An isoleucine set beside an arginine and a lysine marks the binding site on the target, a Fido domain-containing protein from Microcystis.

Target sequence: MIEEPKWLSSDAVQVIQETLIARTGGTQGVLNLTLLESTVNKPKFFFQYEPESSIFKLAAAYGYGFVKNHCFCDGNKRIALATVSIFLRKNGYRLNASEAETVTFFLGLAGGLETYEEGFARLTDWIEQYAIKLED

Starting minibinder, 68 residues: MSKREFKAFVEEQEDTVAVLRENYNVEEYLIFVDKIEALIQRKYGEMTPEQRQRAKELLARFRRLAYQ

Computed backbone of the complex, before any changes:
């Protein structure tokens, strides 16, 4: 049985976007606030409906949502990666994948070659493959 | 903000900062802290004077962590 995870708020995700844009350039800002809130809340709904959801599925809900939903003016794929990484870290895991592997995988997701369910499941499996549980 | 809401807000920032400090260099980390400060300023109207003071102390602590 999984304890209730530490969630990311929409405020936290906006801080992440603002920081990434300050570092690398691009346009700061939320393109669709309602979609951002929906995307951020989806992992909580998965947990409420199915409290035994794996942490990897919940992380994938953030990542896949941000890849697909275009919540921000810029940086949506980078936000997807950052939210997965930070959510996992807050909940006792780290993502142990090279930058190149991660970029390649997330570009494939954004390509839209699969059904939503197929892409979501593939991201869940990928996260589980590369996640390492942290000691104490 | 209620006491419960403020506590949750502070805990989220502390947890996030702990992750950021481990994963980003000092320059990047300080940019994150600057954006957290901007977030706190957007929420000042919802905070009591005591909560505002605690938020200022929180930010000062986050900035000091950059140099440890």
């Amino acid at each position: 049985m999984i304890e209730e995870p530490k969630w990311l708020s929409s405020d936290a995700v906006q801080v992440i976007q603002e920081t990434l844009i300050a570092r690398t350039g691009g346009t700061q800002g939320v393109l669709n606030l309602t979609l951002l809130e929906s995307t951020v809340n989806k992992p909580k709904f998965f947990f409420q409906y199915e409290p035994e959801s794996s942490i990897f599925k919940l992380a994938a809900a953030y990542g896949y949502g941000f890849v697909k939903n275009h919540c921000f003016c810029d940086g949506n794929k980078r936000i997807a990666l950052a939210t997965v990484s930070i959510f996992l870290r807050k909940n006792g895991y780290r993502l142990n994948a090279s930058e190149a592997e991660t970029v390649t995988f997330f570009l494939g997701l954004a390509g839209g070659l699969e059904t939503y369910e197929e892409g979501f499941a593939r991201l869940t499996d990928w996260i589980e493959q590369y996640a390492i549980k942290l000691e104490d | 903000m209620s006491k419960r809401e403020f506590k949750a807000f502070v805990e989220e920032q502390e947890d996030t900062v702990a992750v950021l400090r481990e994963n980003y260099n000092v320059e990047e980390y300080l940019i994150f802290v600057d954006k957290i400060e901007a977030l706190i300023q957007r929420k000042y109207g919802e905070m009591t004077p005591e909560q505002r003071q605690r938020a200022k102390e929180l930010l000062a602590r986050f900035r000091r962590l950059a140099y440890q």

All structures and outcomes here are computed, with a prediction of the interface deciding each comparison in place of an assay.

On the binder's first helix, Val19 rests against that isoleucine, target Ile86, and Glu12 reaches the loop at target Ser9. The second helix runs along the target helix spanning Asp11 to Arg23. Each step makes one substitution in the running best, and only improvements are carried forward.

## Step 1: Glu12 to Val

Binder Glu12 hydrogen-bonds to the backbone and side chain of target Ser9 and touches Ala12. Substituting Val is predicted to reduce binding. The variant cannot be placed reliably, perhaps because a valine side chain cannot form those hydrogen bonds.

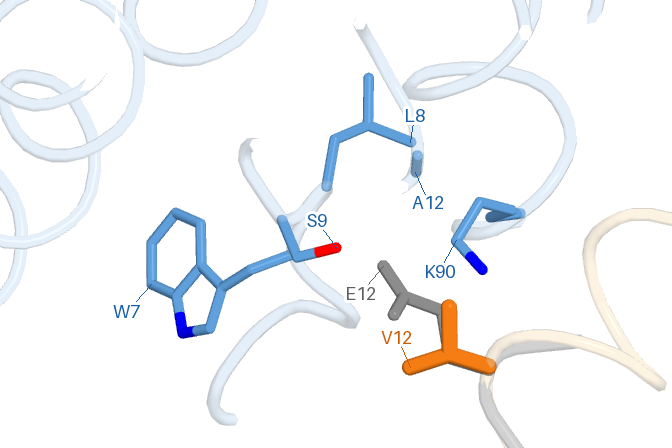
Glu12 (gray) to Val (orange), overlaid on the earlier pose, with target Ser9, Ala12 and Lys90 in blue. These views use one predicted model apiece and draw its polar contacts as dashes; the discussion ignores those that don't recur across predictions.

## Step 2: Asp15 to Trp

Asp15, on the binder's first helix, only grazes target Lys90. For the Trp variant, we expect weaker binding than the running best's. No dependable arrangement emerges, and a bulky ring may suit this basic patch less than an acid does.

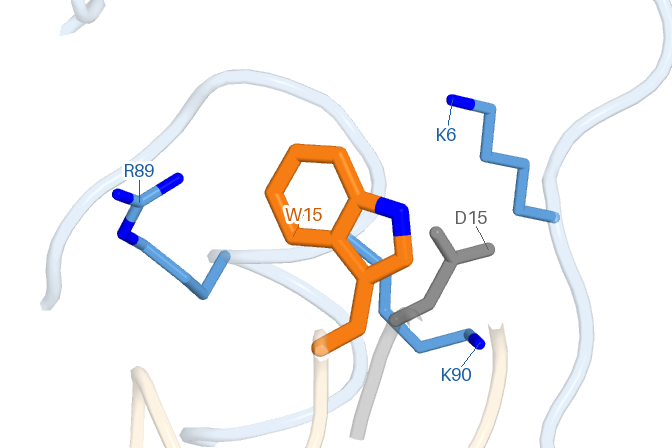
Asp15 to Trp, with target Lys6, Arg89 and Lys90.

## Step 3: Phe32 to Leu

Phe32, on the binder's second helix, lies against target Val15, Ile16 and Thr19. With Leu, predicted binding is greatly enhanced, and this variant becomes the running best. Leu32 only brushes Val15 and Thr19, so its own contacts do not explain the gain. A smaller side chain may let the binder seat better: binder Glu12 and Asp15 now form salt bridges with target Lys90 and Arg89, respectively.

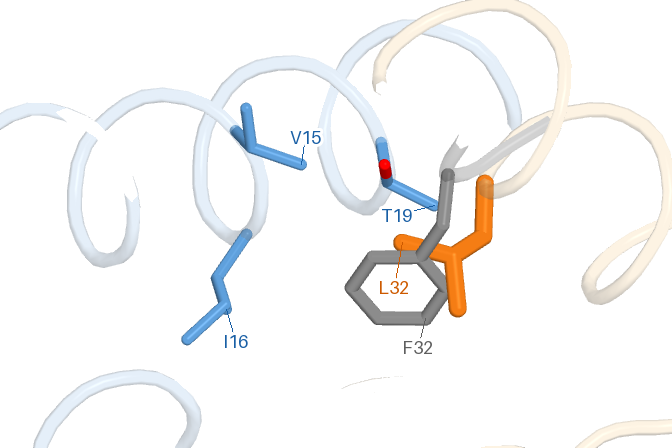
Phe32 to Leu, with target Val15, Ile16 and Thr19.

## Step 4: Glu12 to Gln

Binder Glu12 now engages target Ser9, Ala12 and Lys90. The computed outcome of Gln is a loss of binding. Gln12 touches Ala12 and hydrogen-bonds to Lys90, but gives up its salt bridge and the bonds to Ser9. Binder Asp15 gains a bridge to Lys90 and Leu32 settles against target Thr19, apparently without compensating.

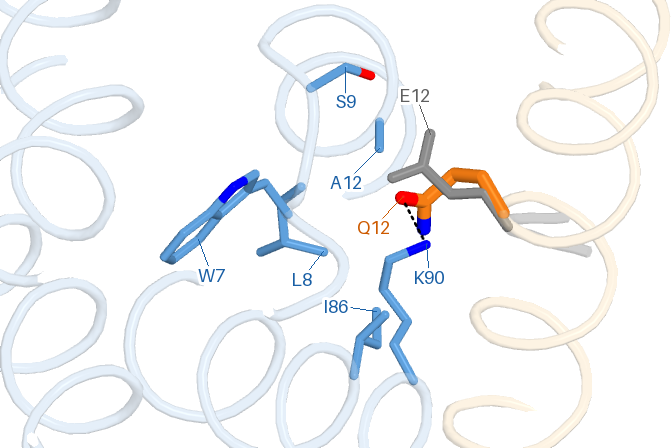
Glu12 to Gln, with target Ser9, Ala12 and Lys90.

## Step 5: Glu11 to Tyr

Glu11, on the binder's first helix, forms a salt bridge with target Lys6. When Tyr is modeled, it appears to impair binding severely. Tyr11 makes no lasting target contact, which suggests that the charge pair matters.

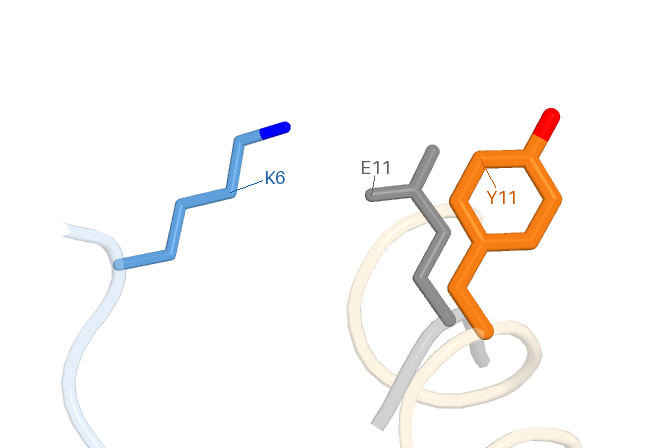
Glu11 to Tyr, with target Lys6.

## Step 6: Leu39 to Tyr

Leu39, on the binder's second helix, sits against target Asp11 and Val15. The prediction for Tyr is sharply reduced binding. Tyr39 touches the same residues, so the contacts leave the loss unexplained, though extra bulk is a possible cause.

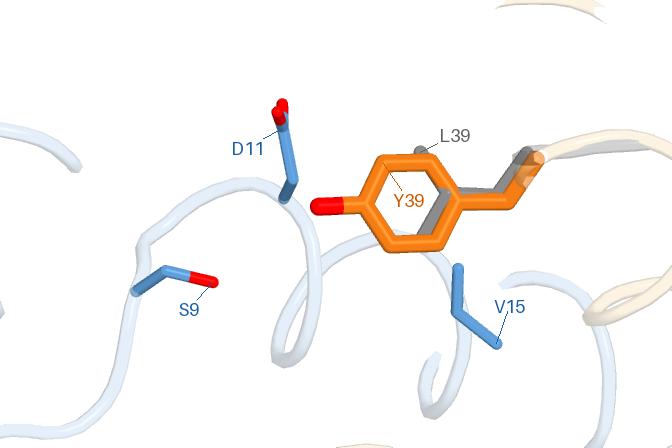
Leu39 to Tyr, with target Ser9, Asp11 and Val15.

## Step 7: Glu12 to Ile

Binder Glu12 links target Ser9 and Lys90 through its carboxylate. We expect the Ile variant to bind far more weakly than the running best. Its placement is uncertain, and like valine, isoleucine offers neither partner a polar group.

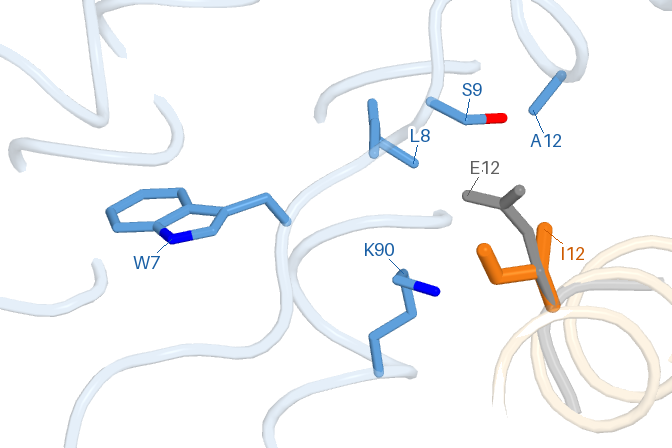
Glu12 to Ile, overlaid on the earlier pose, with target Ser9, Ala12 and Lys90.

## Step 8: Val19 to Gln

Binder Val19 nestles among target Ser85, Ile86 and Arg89. With Gln, modeled binding is greatly diminished. The complex is poorly defined, plausibly because a longer, polar side chain fits badly against Ile86.

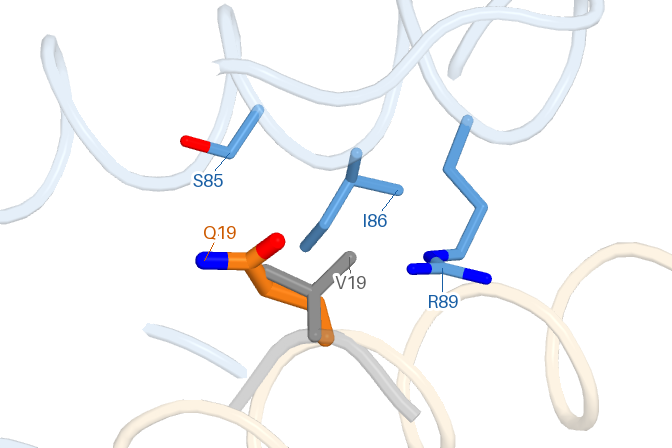
Val19 to Gln, with target Ser85, Ile86 and Arg89.

## Step 9: Asp15 to Arg

Binder Asp15 lies against target Arg89 and Lys90, forming a salt bridge with the former. The predicted outcome of Arg is a large loss of binding. No clear binding mode results, and repulsion among positive charges is a likely reason.

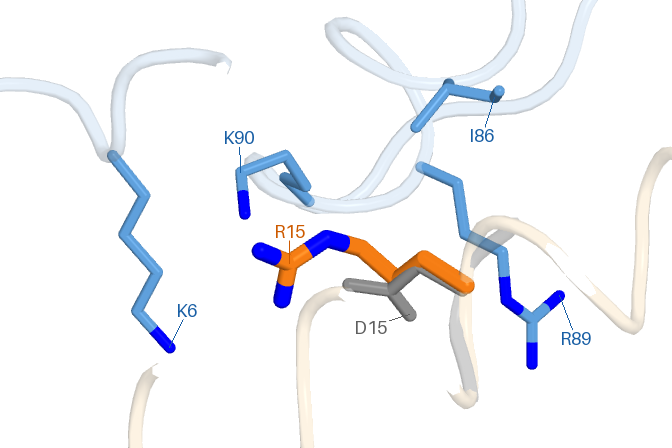
Asp15 to Arg, overlaid on the earlier pose, with target Arg89 and Lys90.

## Step 10: Lys35 to His

Lys35, on the binder's second helix, contacts target Glu18 and Thr19. Modeled with His here, the design appears to bind much more weakly. His35 keeps both contacts and adds a hydrogen bond to Glu18, so the contacts do not account for the result. Lysine's flexibility or positive charge may matter beside this acid.

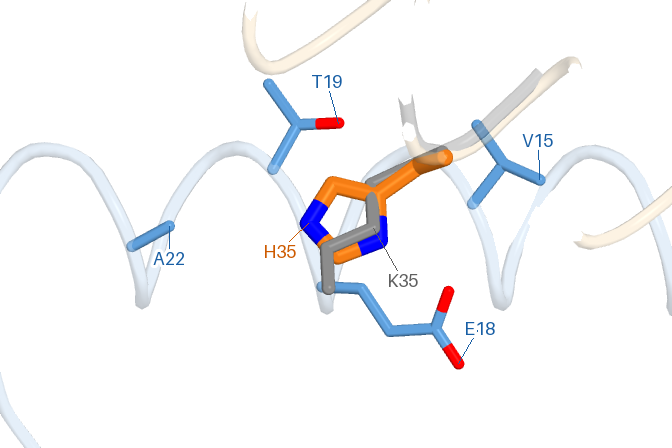
Lys35 to His, with target Glu18 and Thr19.

## Step 11: Asp15 to Asn

Binder Asp15 pairs with target Arg89, and Asn offers a similar shape without the charge. The substitution is predicted to reduce binding greatly. The binder finds no reliable position. Together with the Trp and Arg variants, this points to a need for negative charge.

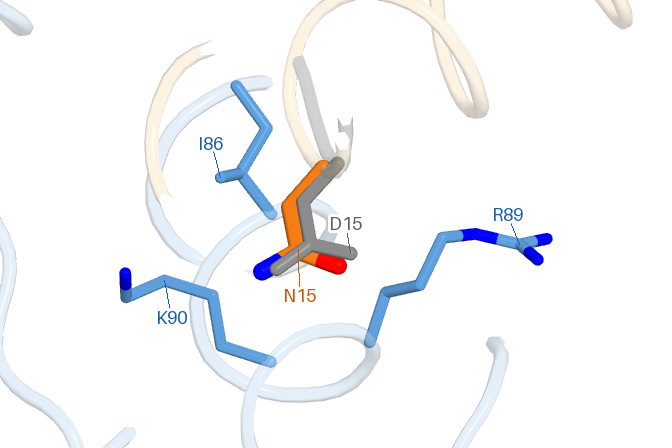
Asp15 to Asn, with target Ile86, Arg89 and Lys90.

## Step 12: Leu32 to Gln

Binder Leu32 makes light contact with target Val15 and Thr19. For the Gln variant, expected binding is far weaker than the running best's. No trustworthy complex emerges, suggesting that even this light contact calls for a nonpolar side chain.

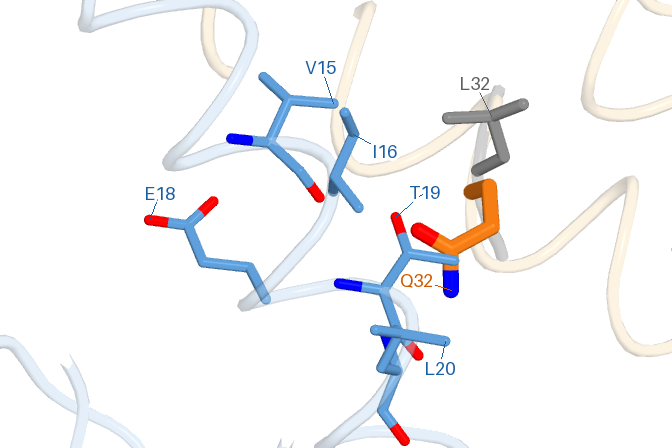
Leu32 to Gln, overlaid on the earlier pose, with target Val15, Ile16 and Thr19.

## Step 13: Glu12 to Tyr

Binder Glu12 bonds to target Ser9 and Lys90 alongside Ala12. With Tyr, computed binding is greatly diminished. The bound geometry is unresolved. Aliphatic, amide and aromatic replacements all fall short, probably because none supplies both hydrogen bonding and negative charge.

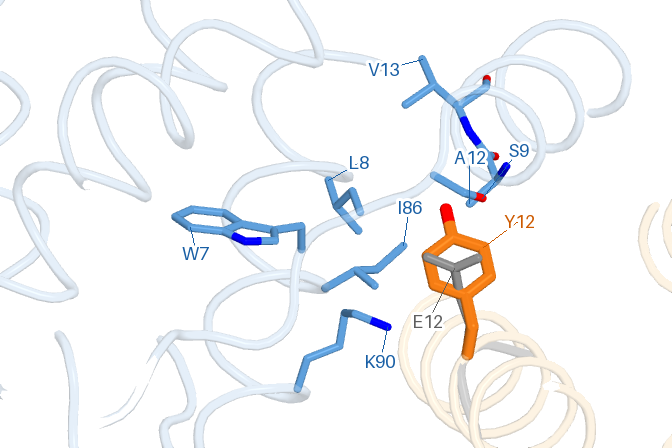
Glu12 to Tyr, overlaid on the earlier pose, with target Ser9, Ala12 and Lys90.

## Step 14: Leu32 to Tyr

Binder Leu32 skims target Val15 and Thr19. The outcome of Tyr is a large loss in predicted binding. Tyr32 presses against both residues, and binder Thr16, Glu22 and Tyr24 gain contacts with target Ile16, Arg89 and Leu20, respectively, while binder Leu39 loses Val15. The ring seems to shift the binder unfavorably, consistent with Leu also outperforming Phe.

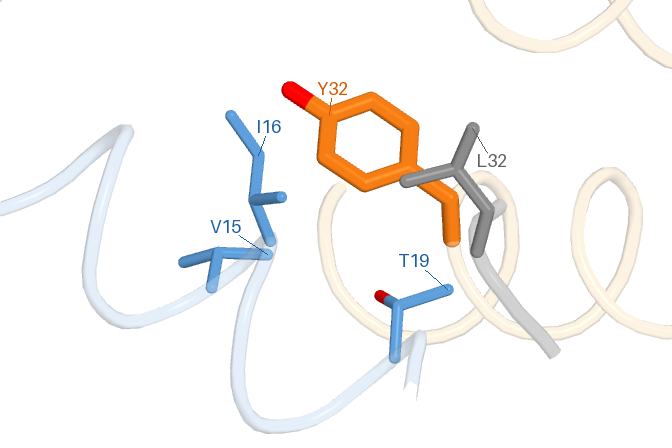
Leu32 to Tyr, with target Val15, Ile16 and Thr19.

## Step 15: Glu28 to Phe

Glu28, on the binder's second helix, rests on target Arg23 and forms a salt bridge with it. In the model, Phe appears to impair binding. Phe28 touches target Leu20 and Arg23, and binder Leu32 meets Thr19 more fully, but this packing probably cannot replace the charge pair.

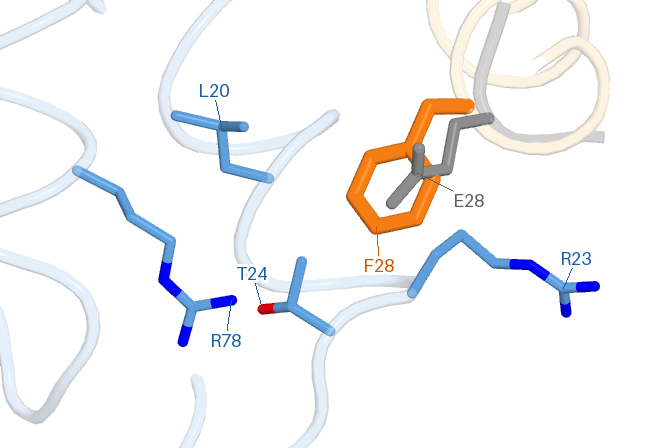
Glu28 to Phe, with target Leu20, Arg23 and Arg78.

## Step 16: Met47 to Leu

Met47 lies in a binder loop and has no persistent contact with the target. Leu is predicted to reduce binding sharply. The variant cannot be positioned with confidence. Interface contacts offer no explanation, although Met47 may support the binder's own fold.

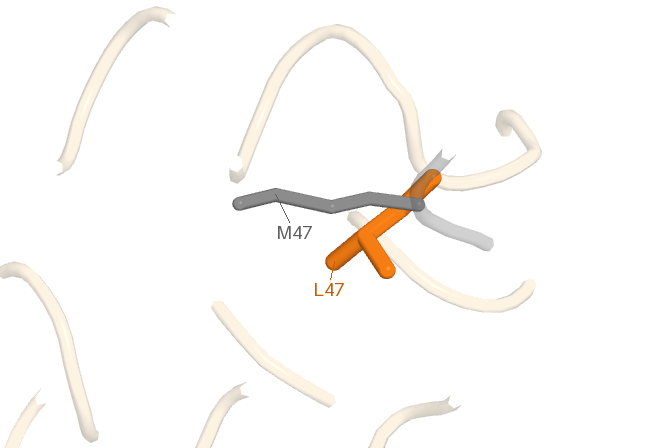
Met47 to Leu, overlaid on the earlier pose, with no target residue near enough to draw.

## Step 17: Thr16 to Asn

Thr16, on the binder's first helix, leans on target Ile86. We expect far weaker binding from the Asn variant than from the running best. Its docking is uncertain, and threonine's methyl group may suit the isoleucine better than an amide does.

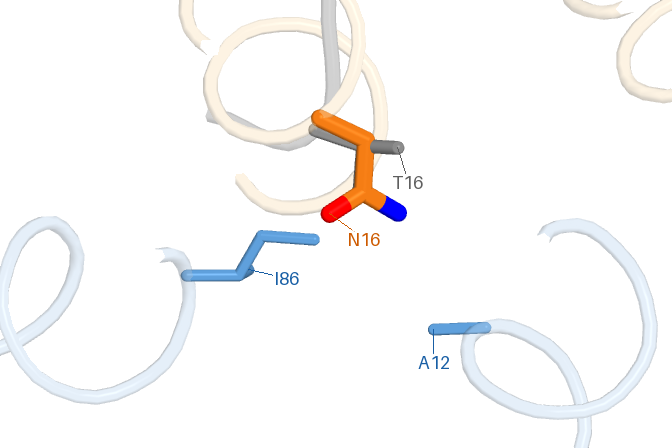
Thr16 to Asn, overlaid on the earlier pose, with target Ala12 and Ile86.

## Step 18: Asn23 to Met

Asn23, on the binder's first helix, has no consistent target partner. With Met, predicted binding is greatly enhanced, and the substitution is kept. Met23 reaches target Leu81 and Ala82, while binder Leu20 gains contact with Ile86. The flexible, nonpolar side chain probably extends the hydrophobic surface buried around binder Val19.

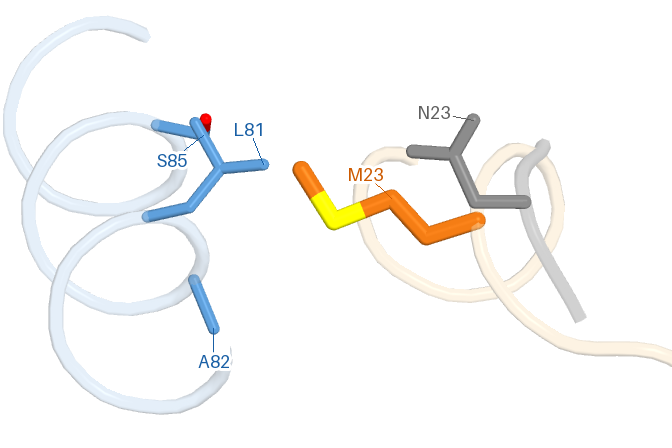
Asn23 to Met, with target Leu81, Ala82 and Ser85.

## The final design and the target's preferences

The best design overall combines Phe32 to Leu with Asn23 to Met. It is predicted to bind far better than the start, and its interface is modeled with confidence.

Final sequence: MSKREFKAFVEEQEDTVAVLREMYNVEEYLILVDKIEALIQRKYGEMTPEQRQRAKELLARFRRLAYQ

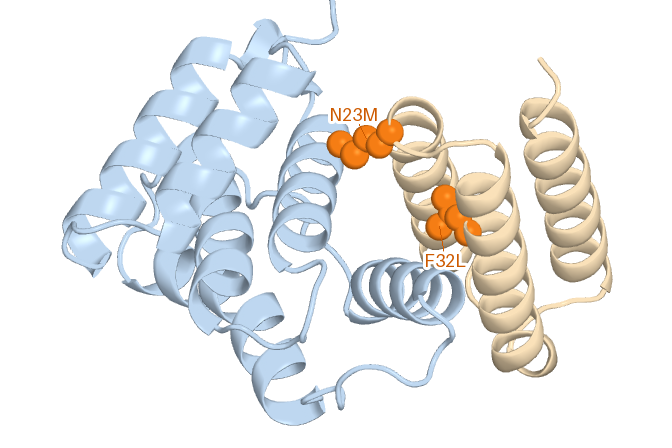
The final complex, with the target pale blue, the binder pale orange, and binder Leu32 and Met23 as orange spheres.

On the binder's first helix, the predictions favor acids followed by a largely nonpolar strip. Glu12 serves target Ser9 and Lys90, and Asp15 pairs with target Arg89. Glu11 is also preferred to Tyr, although its bridge to target Lys6 is not among the final contacts. Binder Thr16, Val19, Leu20 and Met23 then cover target Leu81, Ala82 and Ile86.

On the second helix, they favor moderately sized aliphatic residues between charged ends. Binder Ile31, Leu32 and Leu39 face the stretch around target Val15 and Thr19, with Lys35 beside target Glu18. Binder Glu28 pairs with target Arg23 and Arg78, and binder Lys43 with target Asp11. The roles of binder Leu20, Ile31 and Lys43 rest on modeled contacts alone.

The predictions disfavor removing the acids at binder positions 11, 12, 15 and 28, placing amides at 16, 19 or 32, and putting aromatic rings at 32, 35 or 39, even when these add contacts. They also favor keeping Met47 over Leu, although it has no steady partner on the target.